# Nanobody design against a SocA family protein

The target was a SocA family protein from *Sulfobacillus harzensis*.

Target sequence: MEAIRVIDWRDVARYFIAVANATGDLMTNLRLQKLVYYAQAWHLALYDQPLMAGTFKAWVHGPVLPELYQQFKMYGSSPIREERYSDDWLTEFQESVHPDTIELLDDVAETYMGFTAFELERMTHREAPWLEAREGLSPDAHRPIREETMKTYYRQLLNDSHDTH

Starting nanobody, numbered sequentially along the chain: QVQLVESGGGLVQAGGSLRLSCAASESVFEKNSMGWFRQAPGPEREFVATIGRHGGLTYYRNSVKGRFTISRDNAKNTVYLQMNNMKPEDTAVYYCAALRPLSWIILGEVDYWGQGTQVTVSS

All structures and binding changes described here were computed, and none was checked by experiment.

## 1. L102K

Against the target, the L102K mutant was predicted to perform far worse than the template (the best design so far, here the starting nanobody). The binder's Leu102, in CDR3, had packed against the target's helical residues Trp42, Asp107, Val108 and Thr111, and its backbone had hydrogen-bonded to Asp107. With lysine, no reliable binding pose emerged. A charged group was probably hard to accommodate in this largely nonpolar site.

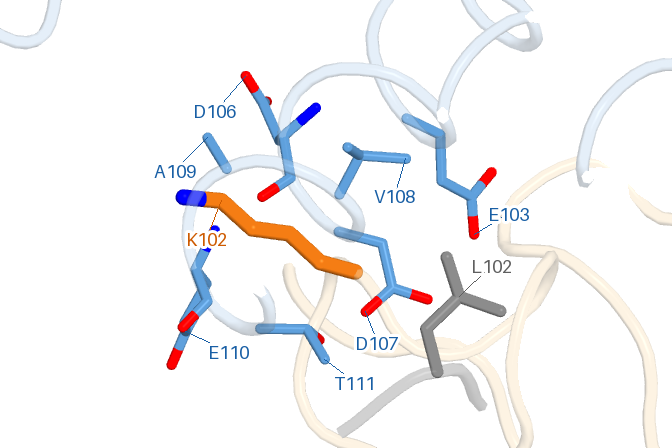
L102K overlaid on the template's pose near target Asp107, Val108 and Thr111, with the old side chain gray, the new one orange and target residues blue. Dashes in these pictures mark polar contacts in a single prediction; the text counts only contacts that most of the models share.

## 2. G56Y

G56Y lowered the predicted affinity. In CDR2, Gly56 had only grazed the target's Met1 and Asp100, whereas tyrosine lay against both, plus His98 and Pro99. Elsewhere, however, the binder's Arg53 lost its salt bridge to target Glu103, and framework residues Arg45 and Phe47 lost contact with target Thr164 and Leu158. The ring may have won its local contacts by disturbing the wider fit.

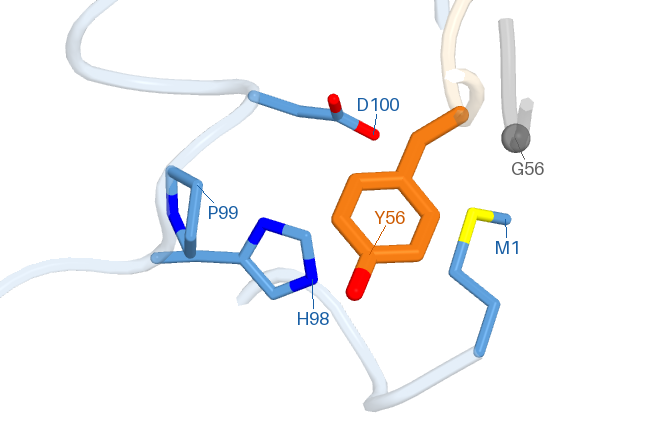
G56Y with target Met1, His98, Pro99 and Asp100.

## 3. L107Y

Under L107Y, modelled binding was worse. Leu107 in CDR3 had rested on the target's Thr111 and Phe115. Tyrosine kept both contacts and added a hydrogen bond to the Thr111 backbone, so the contacts alone did not explain the decline.

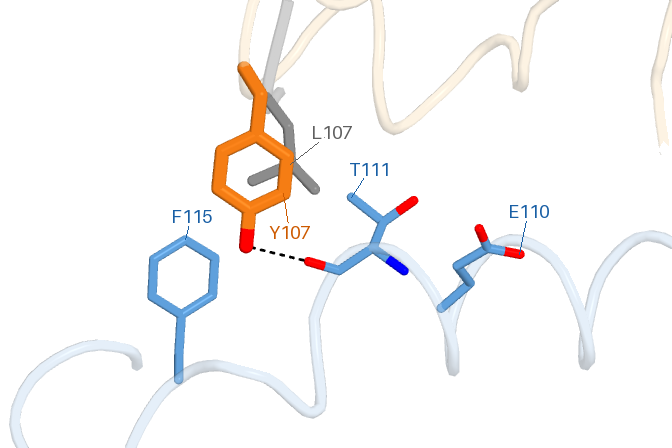
L107Y with target Glu110, Thr111 and Phe115.

## 4. R100H

With R100H, the binder was expected to bind about as tightly as the template. Arg100 in CDR3 had formed a salt bridge with the target's Glu110. Histidine still touched Glu110 but made no salt bridge, and the binder's Phe47 lost contact with target Leu158. The charge pair apparently contributed little, as often happens when water competes for both partners. The template kept arginine.

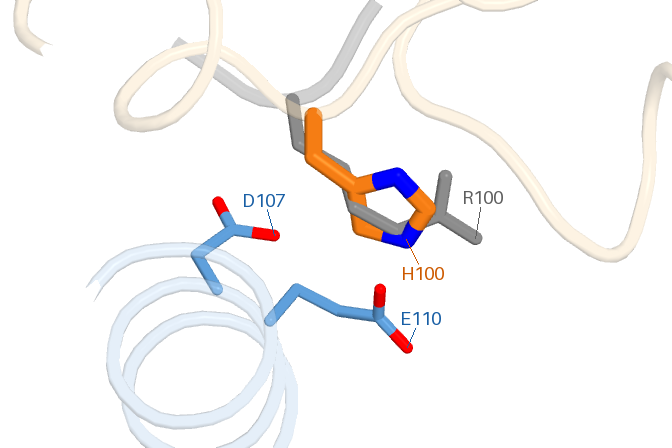
R100H with target Asp107 and Glu110.

## 5. L102R

Against the target, the L102R form performed far worse than the template in the prediction. As with lysine, no trustworthy pose was found to replace the one in which leucine met the target's Trp42 and Val108. Despite the acidic target residues nearby, this position seemed to need nonpolar packing more than a complementary charge.

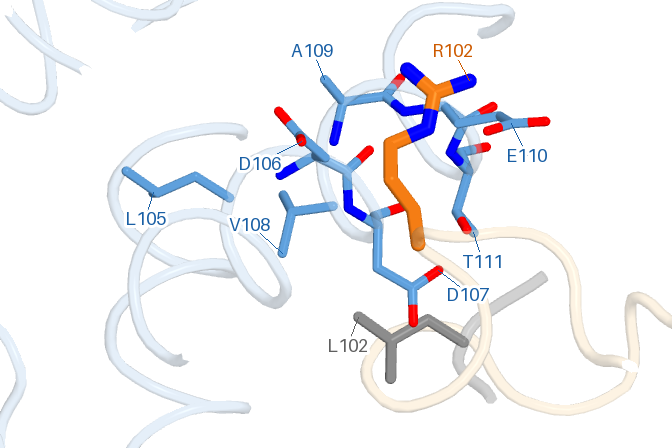
L102R overlaid on the template's pose near target Asp106, Asp107, Val108, Glu110 and Thr111.

## 6. R100N

R100N raised the predicted affinity, and this mutant became the template. Where arginine had engaged only the target's Glu110, asparagine packed on Asp107 and hydrogen-bonded to its backbone, as well as to Glu110 and Thr111. The binder's Leu102 gave up its own backbone bond to Asp107. A short amide that both donates and accepts hydrogen bonds probably fitted this helix face more closely than arginine or histidine did.

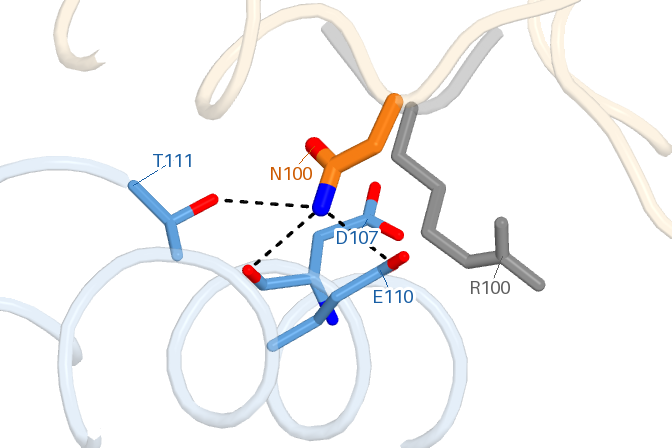
R100N with target Asp107, Glu110 and Thr111.

## 7. L99Y

Under L99Y, computed binding was better, and the replacement was carried forward. Neither leucine nor tyrosine at this CDR3 position made a lasting contact with the target, so the interface offered no explanation. Tyrosine may have supported the loop's shape, but that remained a conjecture.

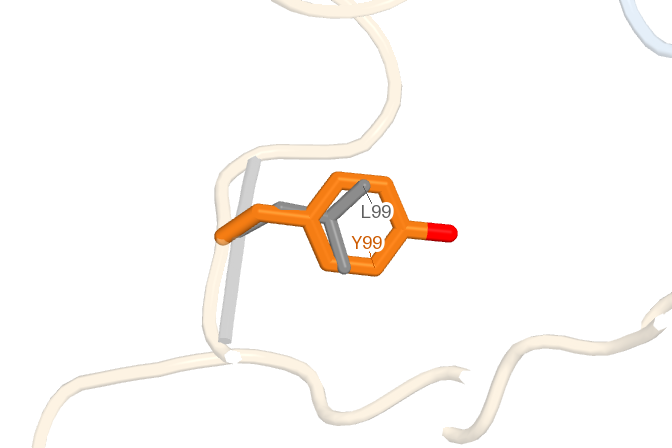
L99Y, with no target residue close enough to be shown.

## 8. L102G

With L102G, the binder was expected to bind far less tightly. Glycine removed the side chain that had packed on the target's Trp42, Asp107, Val108 and Thr111, and no dependable pose remained. Since glycine is uncharged, avoiding a charge was evidently not enough. The site probably had to be filled, and the added backbone flexibility may also have hurt.

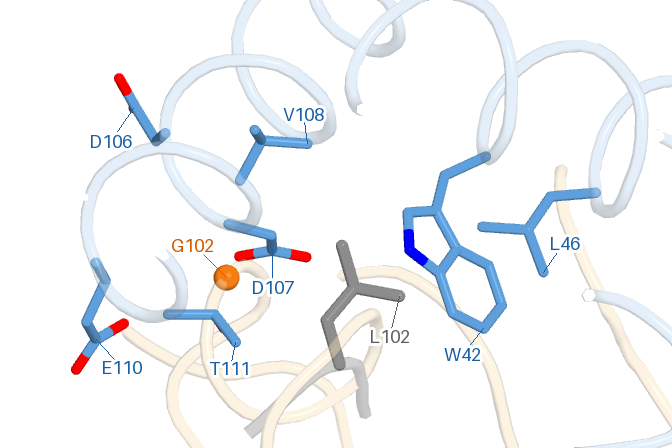
L102G overlaid on the template's pose near target Trp42, Asp107, Val108 and Thr111.

## 9. K31R

Against the target, the K31R form was predicted to perform on a par with the template. The replacement exchanged one basic CDR1 side chain for another, and neither touched the target consistently. It was not retained.

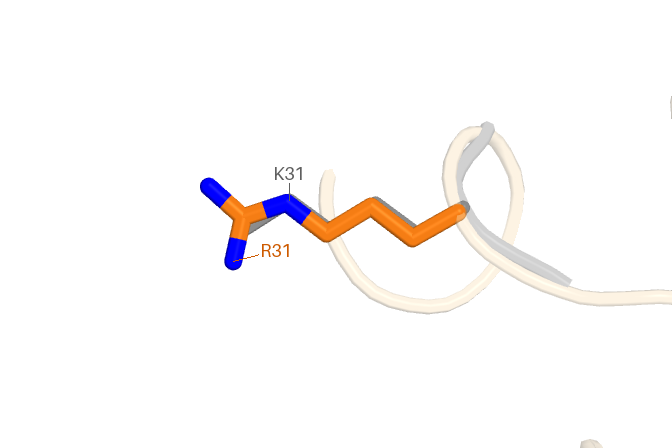
K31R, with no target residue near enough to be drawn.

## 10. G52T

G52T left the predicted affinity essentially unchanged. Threonine, like the glycine before it in CDR2, only brushed the target's Glu103. Hydrogen bonds appeared elsewhere, from the binder's His54 backbone to target Glu103 and from its Trp104 to target Ser161, but brought no clear benefit. The template kept glycine.

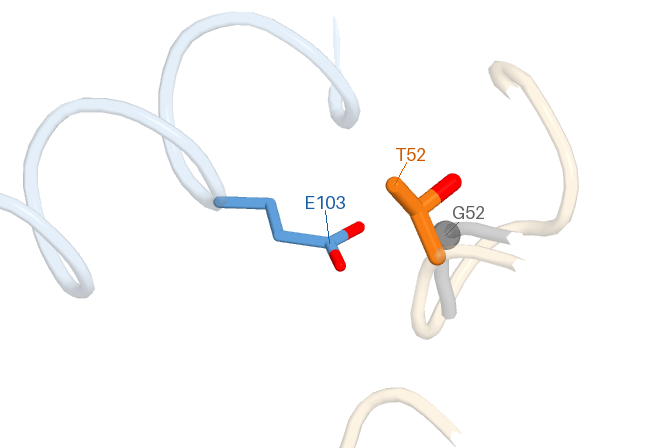
G52T beside target Glu103.

## 11. H54T

Under H54T, modelled binding was largely unaffected. His54 in CDR2 had leaned on the target's Pro99. Threonine kept that contact and added packing and a hydrogen bond with Asp100, while the binder's Arg53 switched its salt bridge from target Glu103 to Asp107. The rearrangement gave no net advantage, and the template stayed as it was.

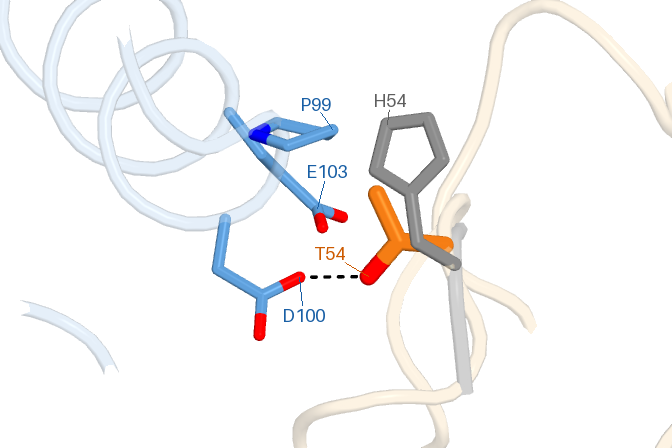
H54T with target Pro99, Asp100 and Glu103.

## 12. H54T, G56S and W104Y

With H54T, G56S and W104Y together, the binder was expected to bind more tightly, and this mutant became the template. The pose shifted. Thr54 now packed on the target's Pro99, Asp100 and Glu103 and hydrogen-bonded to both acids, reaching Glu103 through its backbone too. Ser56 hydrogen-bonded to Asp100, which glycine had hardly reached. In CDR3, Trp104 had packed on target His162 and made a backbone hydrogen bond to it; Tyr104 lacked that bond but lay against both Ser161 and His162.

The binder lost the Ser33 hydrogen bond and Arg53 salt bridge to target Glu103, along with the contact between its Ile106 and target Phe115. Small hydroxyl side chains plausibly suited the acidic patch, but this mutant could not assign the gain to any one replacement.

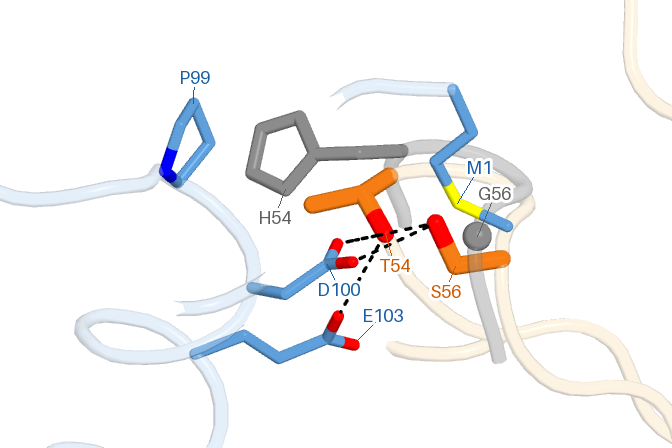
H54T and G56S with target Met1, Pro99, Asp100 and Glu103.

## 13. L57Y, N100R and I106M

Against the target, the form carrying L57Y, N100R and I106M was predicted to perform far worse than the template. In CDR2, Leu57 had touched the target's Leu46 and Tyr47, but tyrosine kept only Leu46. Arg100 merely rested on target Glu110, without asparagine's hydrogen bonds. In CDR3, Met106 kept isoleucine's contact with target Thr111 but traded Tyr112 for Trp42 and Leu157.

The binder's Thr54 also lost its packing and a hydrogen bond with target Glu103, and its Tyr59 left target Leu46. New hydrogen bonds from Tyr59 and Tyr104 to the target's Asn159 and Ser161, respectively, did not compensate. Undoing R100N probably contributed, although the three effects could not be separated.

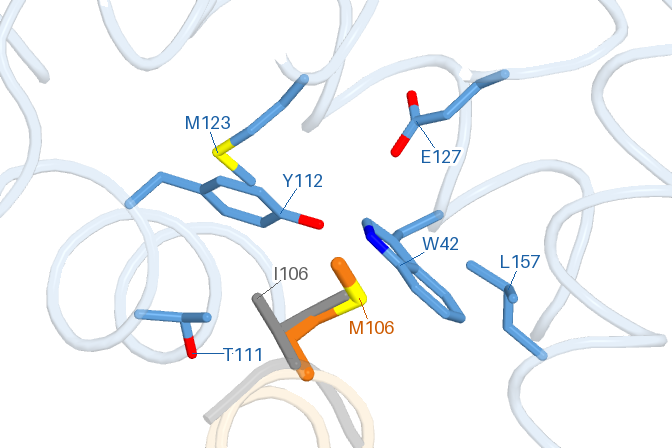
I106M with target Trp42, Thr111, Tyr112 and Leu157.

## 14. L102G

L102G, made this time on the newer template, sharply lowered the predicted affinity. A shifted pose was obtained, in which glycine only skimmed the target's Thr111 and leucine's contacts with Trp42, Asp107 and Val108 were gone. The binder's Thr54, Tyr104 and Ile105 lost packing on target Glu103, Ser161 and His162, respectively, while its Asn100 and Ile106 picked up target Glu110 and Phe115. Such scattered changes suggested that Leu102 anchored the whole pose.

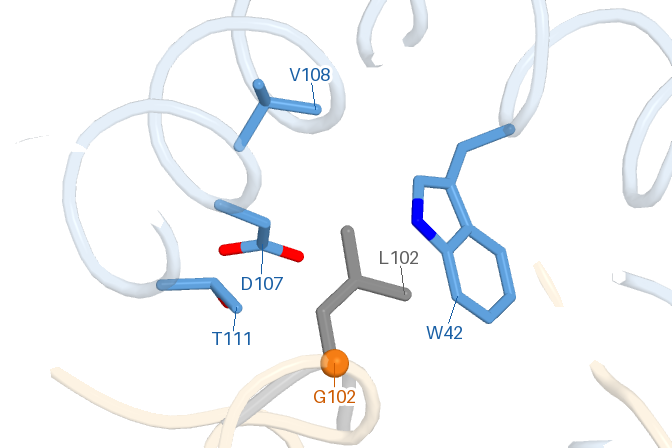
L102G with target Trp42, Asp107, Val108 and Thr111.

## 15. T54H

Under T54H, computed binding was worse. Histidine packed on the target's Pro99 and Glu103 but lost threonine's hydrogen bonds and its contact with Asp100. The binder's Phe47 and Ile105 also left target His162. Some contacts returned, including the hydrogen bond from its Ser33 to target Glu103, without making up the loss.

This reversal isolated position 54: threonine had been neutral in mutant 11 but was favored alongside Ser56 and Tyr104. Its value seemed to depend on those residues or on the pose that came with them.

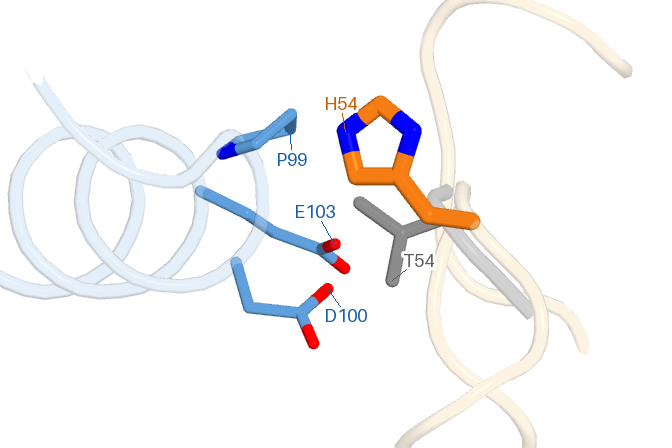
T54H with target Pro99, Asp100 and Glu103.

## 16. V28T

With V28T, the binder was expected to bind about as tightly as before. Valine and threonine are similar in shape, and neither made a persistent target contact from this CDR1 position. The replacement was not kept.

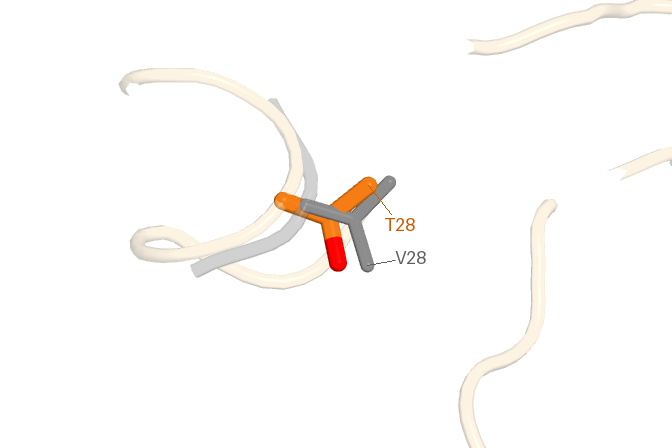
V28T, with no target residue close enough to appear.

## Final design

The best design was mutant 12, which carried H54T, G56S, L99Y, R100N and W104Y. It had a confidently modelled interface and was predicted to bind far better than the starting nanobody.

Final sequence: QVQLVESGGGLVQAGGSLRLSCAASESVFEKNSMGWFRQAPGPEREFVATIGRTGSLTYYRNSVKGRFTISRDNAKNTVYLQMNNMKPEDTAVYYCAAYNPLSYIILGEVDYWGQGTQVTVSS

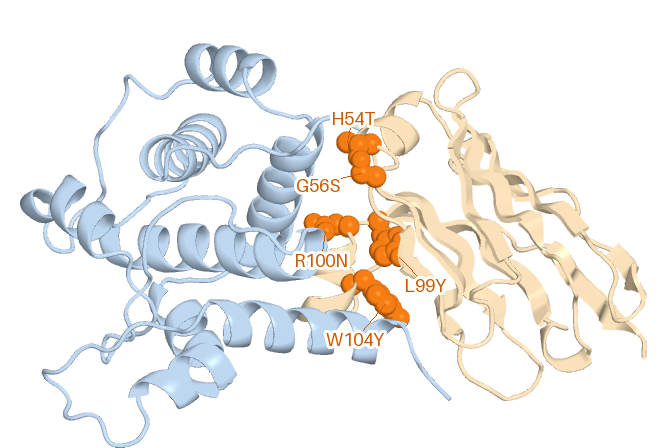
The final complex, with the target pale blue, the binder pale orange and the side chains that differ from the start as orange spheres.

## What the target wanted from a binder

Above all, the predictions favored leucine at binder position 102, filling the site at the target's Trp42, Asp107, Val108 and Thr111. Nonpolar CDR3 residues extended this contact: Ile105 on target Trp42, Leu157 and Leu158, Ile106 on Tyr112, and Leu107 on Phe115.

At the target's acidic patches, the predictions favored short, neutral hydrogen-bonding side chains. Binder Asn100 served Asp107, Glu110 and Thr111, while Thr54 served Asp100 and Glu103 in a design that also had Ser56 and Tyr104. Tyrosine was favored at binder position 99, although it made no steady target contact.

The replacements to avoid, by prediction, were lysine, arginine or glycine at binder position 102, tyrosine at 56 or 107, and the combination of L57Y, N100R and I106M. Conservative CDR1 changes made little difference, and an extra contact or hydrogen bond did not by itself signal better predicted binding.